Student: The target is an RNA polymerase sigma factor 70 region 4 type 2 domain-containing protein from Spirosoma: MYQVADTISNDNRELLATEEPLALSEYSSVVRDGLRQLSVQRRLVFTLRSEQGLSNEEVAEKLQIPVSLVKTQYYNACRFLRDYLRQHAGVKAMLVVMTTFCN

The starting nanobody, numbered sequentially along its chain, is: EVQLVESGGGLVRAGGSLRLSCAASLRTSSGGDYAMGWFRQDPGKEREFVAAISMLLGTTSYPDSVKGRFTISKDNARNAVYLQMNNLKPEDTAVYYCAVDELGLLGLFPYDYWGQGTQVTVSS

Tutor: Every structure and binding verdict here comes from computation, not experiment.

Student: The first round makes M55W in CDR2 and G107N in CDR3. Binder Met55 has no stable contact, while Gly107's backbone hydrogen-bonds to target Glu51. How does binding compare with the start?

Tutor: It is predicted to be better, so this variant becomes the reference. Asn107 keeps the backbone bond and Trp55 finds no lasting partner, leaving the gain unexplained.

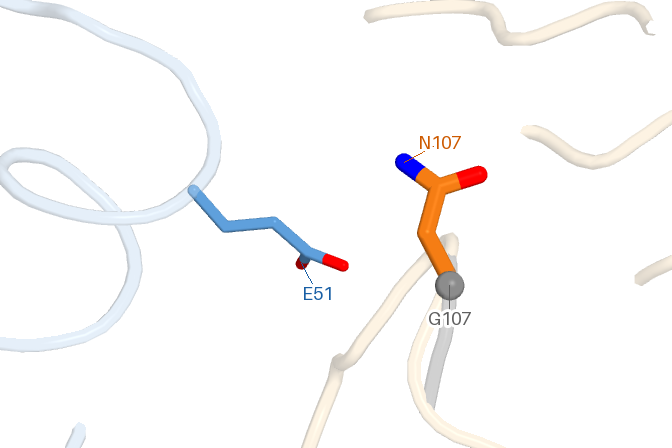
G107N beside target Glu51, with the old residue gray, the new orange and the target blue. Throughout, dashed lines are the polar contacts of just the one model drawn; a bond that most other predictions lack is treated as absent in the text.

Student: Next come S54A, L103F, F109Y and D112T. Binder Ser54 hydrogen-bonds to target Gln52, and Phe109's backbone to target Ser28. Leu103 lies against target Arg32, Arg36 and Arg43, while Asp112 salt-bridges Arg32 and Arg36. True or false: this variant would outperform the reference.

Tutor: True, by prediction, and all four carry forward. The pose shifts: Phe103 adds target Leu35, while Ala54, Tyr109 and Thr112 only graze the target. Binder Glu102 gains a salt bridge to target Arg36 and Leu105 reaches target Thr47, perhaps compensating, though Leu106 loses its packing against target Glu51.

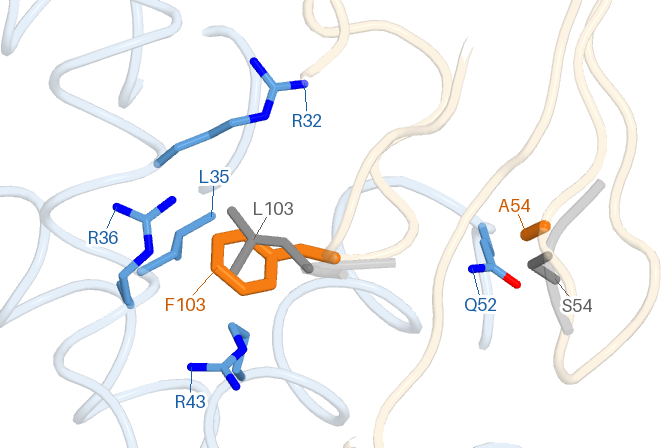
L103F and S54A with target Arg32, Leu35, Arg36, Arg43 and Gln52.

Student: Consider E102L, F103L, N107R and L108S. Binder Glu102 and Phe103 engage the target's arginines, and Asn107 its Glu51. Leu108 nestles among target Leu24, Ser28, Val31, Arg32 and Phe101. Is the set affinity-enhancing or affinity-reducing?

Tutor: It is expected to be strongly reducing, and no reliable pose emerges. Removing both a salt bridge and a leucine from a largely hydrophobic patch is a plausible cause.

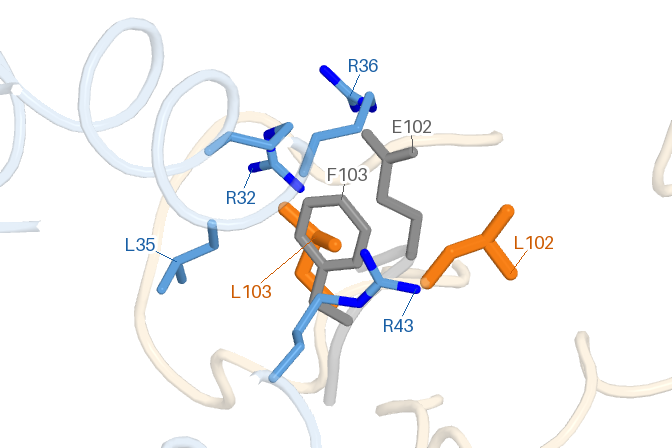
F103L and E102L with target Arg32, Leu35, Arg36 and Arg43.

Student: Do F103L and T112D weaken or strengthen binding? Binder Phe103 covers the target's arginines and Leu35, while Thr112 just brushes its Arg32.

Tutor: They strengthen predicted binding, giving a new reference. Leu103 lies along the arginines, and Asp112 again bridges target Arg32 and Arg36. The shifted pose restores the backbone bond from binder position 109 to target Ser28 but drops some contacts, including binder Glu102's salt bridge. Charge pairing probably helps, though neither substitution is isolated.

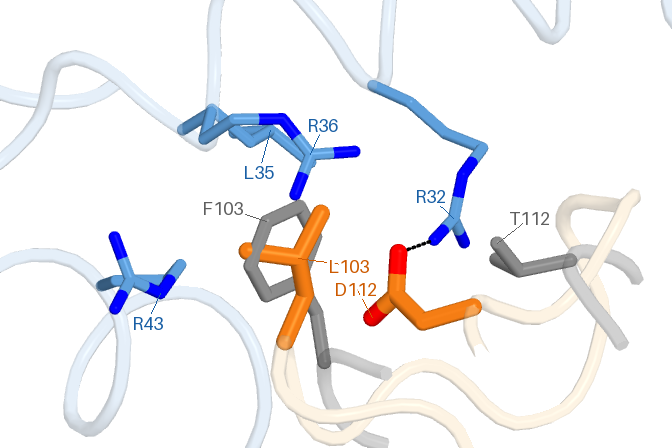
F103L and T112D with target Arg32, Leu35, Arg36 and Arg43.

Student: Binder Leu106 and Tyr109 make backbone hydrogen bonds to target Glu51 and Ser28, respectively. With L106V and Y109L, is binding worse than the reference's?

Tutor: Yes, it is modelled as far worse. Val106 keeps its bond, but Leu109 only skims Ser28, and binder Leu108 loses its backbone bond to target Arg32. The new side chains may seat the loop less well.

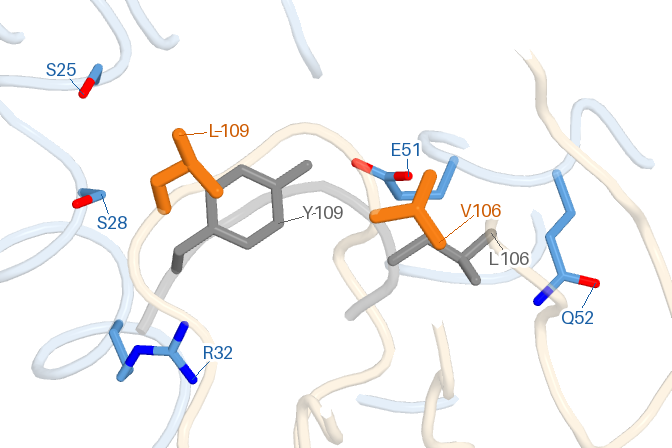
Y109L and L106V with target Ser25, Ser28, Arg32, Glu51 and Gln52.

Student: Binder Ser30 grazes target Val40, while Leu108 sits against target Ser28, Val31, Arg32 and Phe101. Following S30T and L108G, how does binding compare?

Tutor: It is predicted to be worse than the reference's. Thr30 still grazes Val40, but the pose moves and Gly108 merely brushes target Glu51. Losing the leucine's hydrophobic packing is the likelier cause.

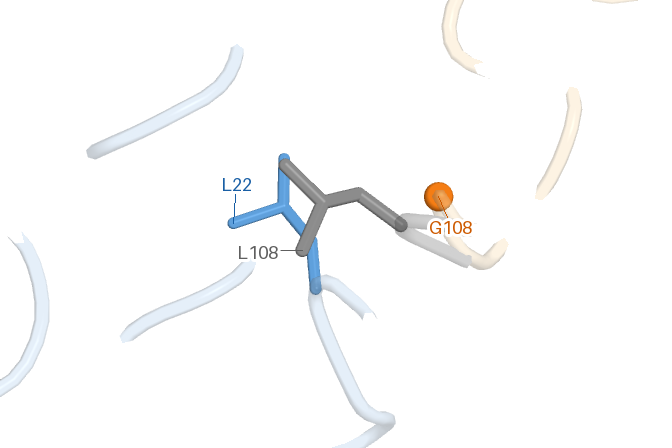
L108G near target Leu22, with the old binder laid onto the new pose.

Student: Now A54Q, L103A, L105R and L108Q. Binder Ala54 skims target Gln52, Leu103 meets the arginines, Leu105 touches target Arg32 and Leu35, and Leu108 covers the target's Val31 patch. True or false: this variant would outperform the reference.

Tutor: False, it is predicted to underperform badly, with no dependable pose. Stripping three leucines and adding positive charge near target Arg32 probably undermines the interface.

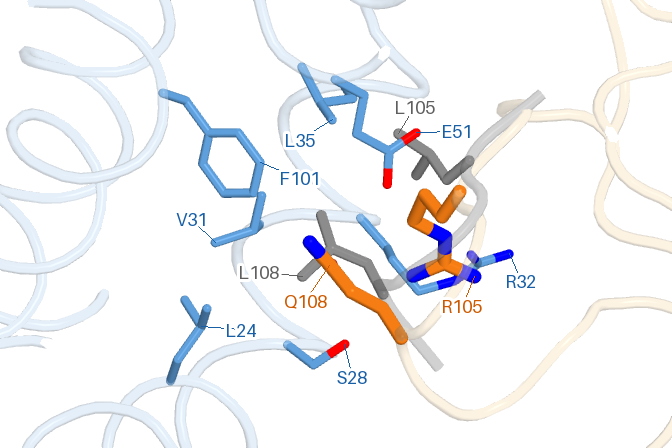
L108Q and L105R laid onto the reference pose, near target Val31, Arg32, Leu35 and Phe101.

Student: What of L105S, N107D, L108V and D112P? The binder's leucines flank target Arg32, Asn107 bonds to target Glu51, and Asp112 pairs with the arginines. Enhancing or reducing?

Tutor: Expected to reduce affinity sharply. The placement is uncertain, but proline cannot form salt bridges, serine offers little packing, and Asp107 could repel Glu51.

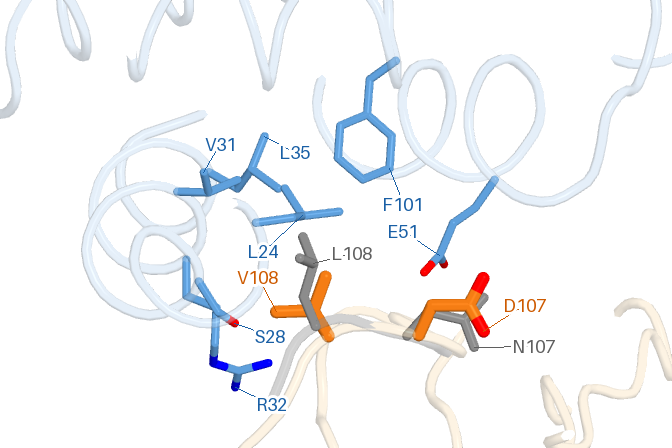
L108V and N107D laid onto the reference pose, near target Val31, Arg32, Glu51 and Phe101.

Student: Do N107Y and D112Y weaken or strengthen binding? Again, the old residues hold target Glu51 and the Arg32 and Arg36 pair.

Tutor: They greatly weaken it in the prediction, and no convincing pose remains. Tyrosine lacks aspartate's charge, and the two rings may crowd the loop.

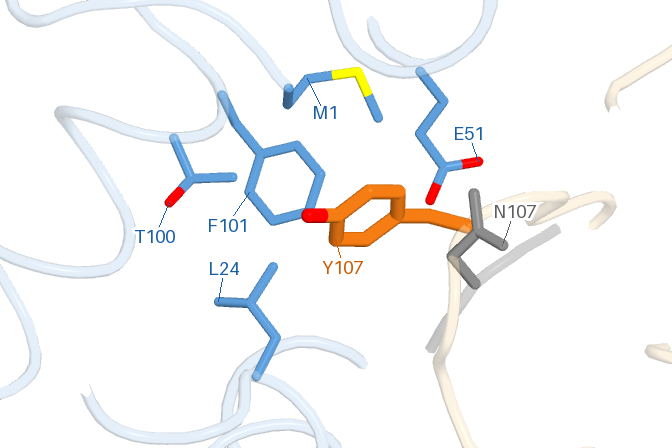
N107Y with target Met1, Leu24, Glu51, Thr100 and Phe101.

Student: Binder Gly32 lightly touches target Val40, and Leu108 occupies the patch around target Val31. Is a variant with G32D and L108G worse at binding?

Tutor: Yes, computed binding is far worse, without a trustworthy pose. The drop exceeds that of L108G with S30T, hinting that aspartate at binder position 32 adds its own cost.

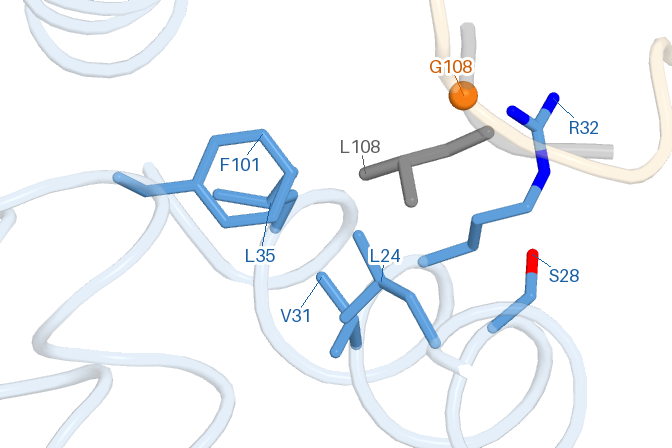
L108G with target Leu24, Ser28, Val31, Arg32, Leu35 and Phe101.

Student: This round combines G31W, A54I, L57E and L108I. Binder Gly31 grazes target Val40 and Leu44, and Ala54 target Gln52. Leu57 rests on target Leu48, Leu54 and Lys62, and Leu108 on its usual patch. How does binding compare?

Tutor: It is predicted to be far worse, and the pose is unresolved. Isoleucine preserves hydrophobicity at 108 but changes shape; added bulk at 31 and 54, or glutamate beside the target's leucines, could equally be responsible.

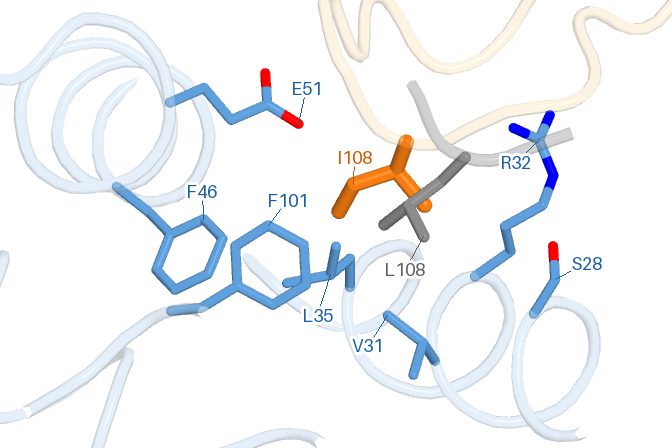
L108I with target Ser28, Val31, Arg32, Leu35 and Phe101.

Student: Take S29F and L57V. Binder Ser29 has no regular partner, and Leu57 has the contacts just described. True or false: this variant would outperform the reference.

Tutor: False, they are predicted to roughly tie, so the reference stays. Phe29 remains unengaged. Val57 loses target Leu48 but keeps Leu54 and Lys62, and binder Asp33 gains a hydrogen bond to target Gln52. A smaller hydrophobic residue seems tolerable here.

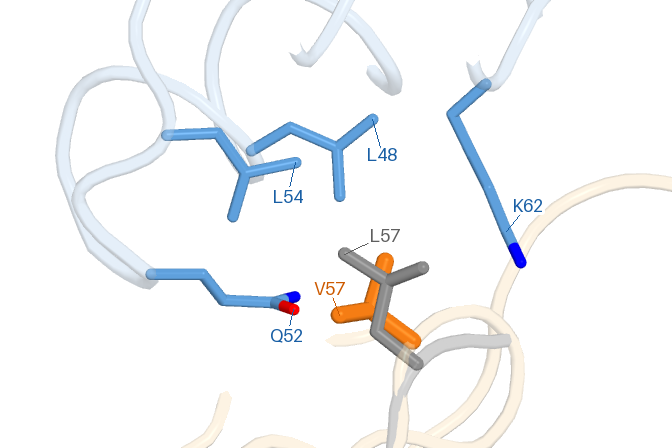
L57V with target Leu48, Gln52, Leu54 and Lys62.

Student: Next are G31V, A54Q, T59I and G104R. Binder Gly31 borders target Val40 and Leu44. Binder Thr59 hydrogen-bonds to target Gln52, which binder Ala54 and Gly104 both brush. Enhancing or reducing?

Tutor: Expected to reduce affinity heavily, with no credible pose. Isoleucine lacks threonine's hydroxyl, and larger neighbours may not fit around Gln52.

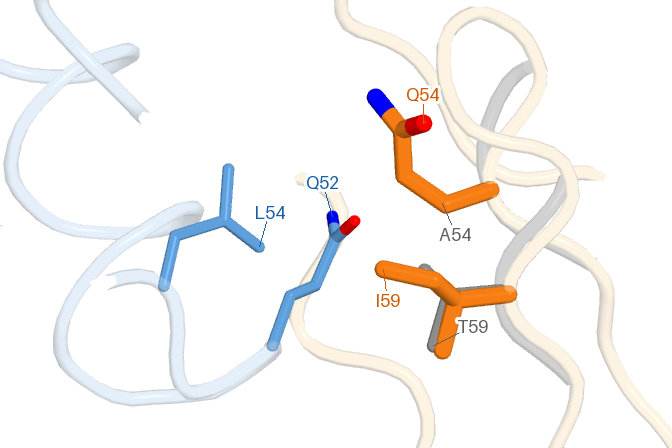
T59I and A54Q laid onto the reference pose, near target Gln52 and Leu54.

Student: Do A35S, A54S, W55M and Y109F weaken or strengthen binding? Binder Ala35 and Trp55 lack stable contacts, Ala54 skims target Gln52, and Tyr109's backbone bonds to target Ser28.

Tutor: They weaken modelled binding greatly. The pose shifts, yet Phe109 keeps the bond and the other three make no lasting contact. The contacts explain little; loop shape may matter.

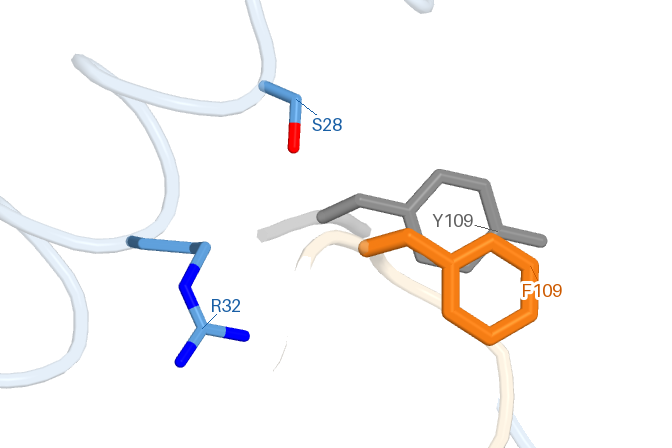
Y109F with target Ser28 and Arg32.

Student: Binder Gly104 lightly touches target Thr47, Glu51 and Gln52, while Tyr109 holds target Ser28. With G104K and Y109F, is binding worse?

Tutor: Yes, far worse by prediction, with no clear pose. Lysine, like arginine earlier, may not fit at 104, although Y109F also appears in the previous round's loss.

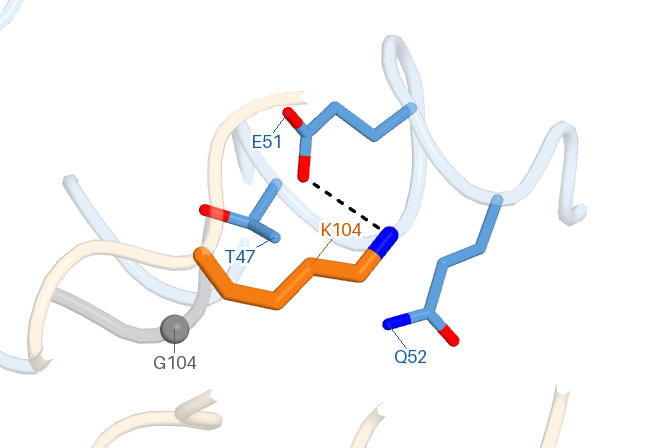
G104K with target Thr47, Glu51 and Gln52.

Student: How does binding compare following D33G, T59N, L105V and L106Y? Binder Asp33 contacts target Leu44, Thr59 target Gln52, Leu105 target Arg32 and Leu35, and Leu106 target Glu51.

Tutor: It is computed to be much worse, and the binder cannot be placed reliably. Disturbing contacts in all three loops may be too much, but no single substitution can be blamed.

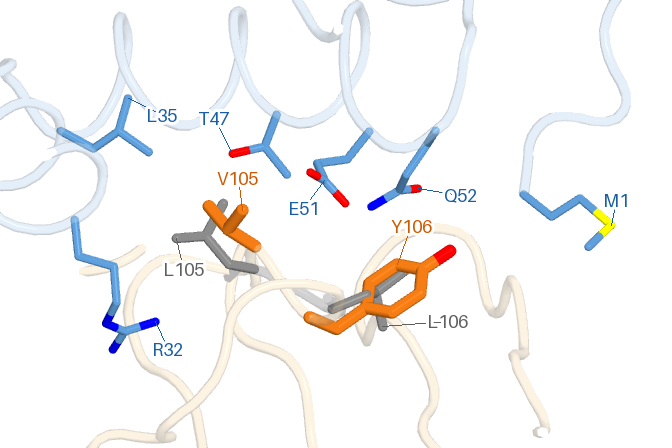
L105V and L106Y with target Arg32, Leu35, Thr47, Glu51 and Gln52.

Student: Binder Gly32 skims target Val40, and Leu103 lies along target Arg32, Arg36 and Arg43. True or false: G32F with L103Y would outperform the reference.

Tutor: False, it is predicted to fall far short, with no settled pose. Phenylalanine fits at 103 in an earlier reference, so the trouble may be tyrosine's hydroxyl or bulk at binder position 32.

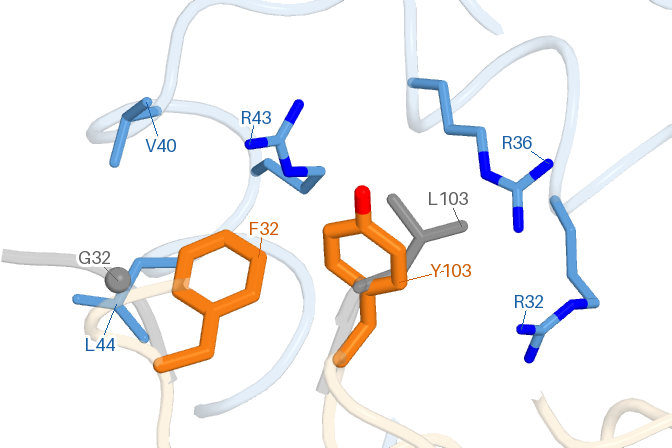
L103Y and G32F with target Arg32, Arg36, Val40, Arg43 and Leu44.

Student: Which design comes out best overall?

Tutor: The fourth round's, which carries S54A, M55W, G107N and F109Y. It is predicted to bind far better than the start, with moderate confidence in its interface: EVQLVESGGGLVRAGGSLRLSCAASLRTSSGGDYAMGWFRQDPGKEREFVAAIAWLLGTTSYPDSVKGRFTISKDNARNAVYLQMNNLKPEDTAVYYCAVDELGLLNLYPYDYWGQGTQVTVSS

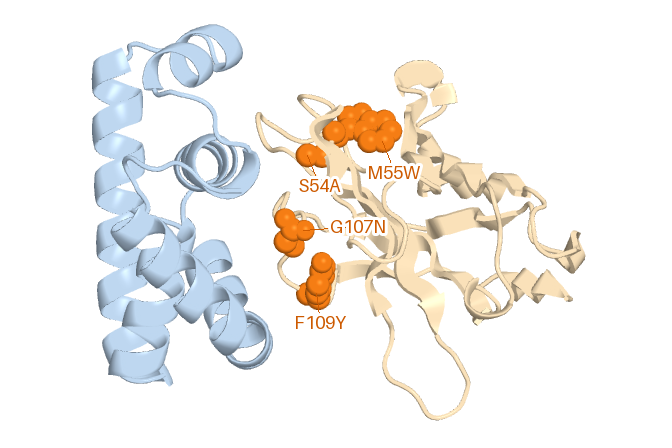
The final complex, with the target pale blue, the binder pale orange and side chains that differ from the start as orange spheres.

Student: What does this target want from a binder?

Tutor: The predictions favor a CDR3 that combines acids with leucines. Binder Asp101 and Asp112 pair with target Arg32, and Asp112 also with Arg36. Binder Leu103, Leu105 and Leu108 cover the target's arginines, whose long stems suit nonpolar partners, and its Val31, Leu35 and Phe101. The backbone from 106 to 110 hydrogen-bonds to target Glu51, Arg32 and Ser28, so loop shape probably matters too.

In CDR2, they favor Thr59's hydroxyl beside target Gln52 and a hydrophobic residue at 57, either leucine or valine. They also favor keeping binder Ala54, Trp55, Asn107 and Tyr109, though their individual contributions are unknown. They disfavor shrinking the CDR3 leucines or making them polar, and enlarging binder Gly31, Gly32 or Gly104, with the caution that each warning rests on substitutions made in combination.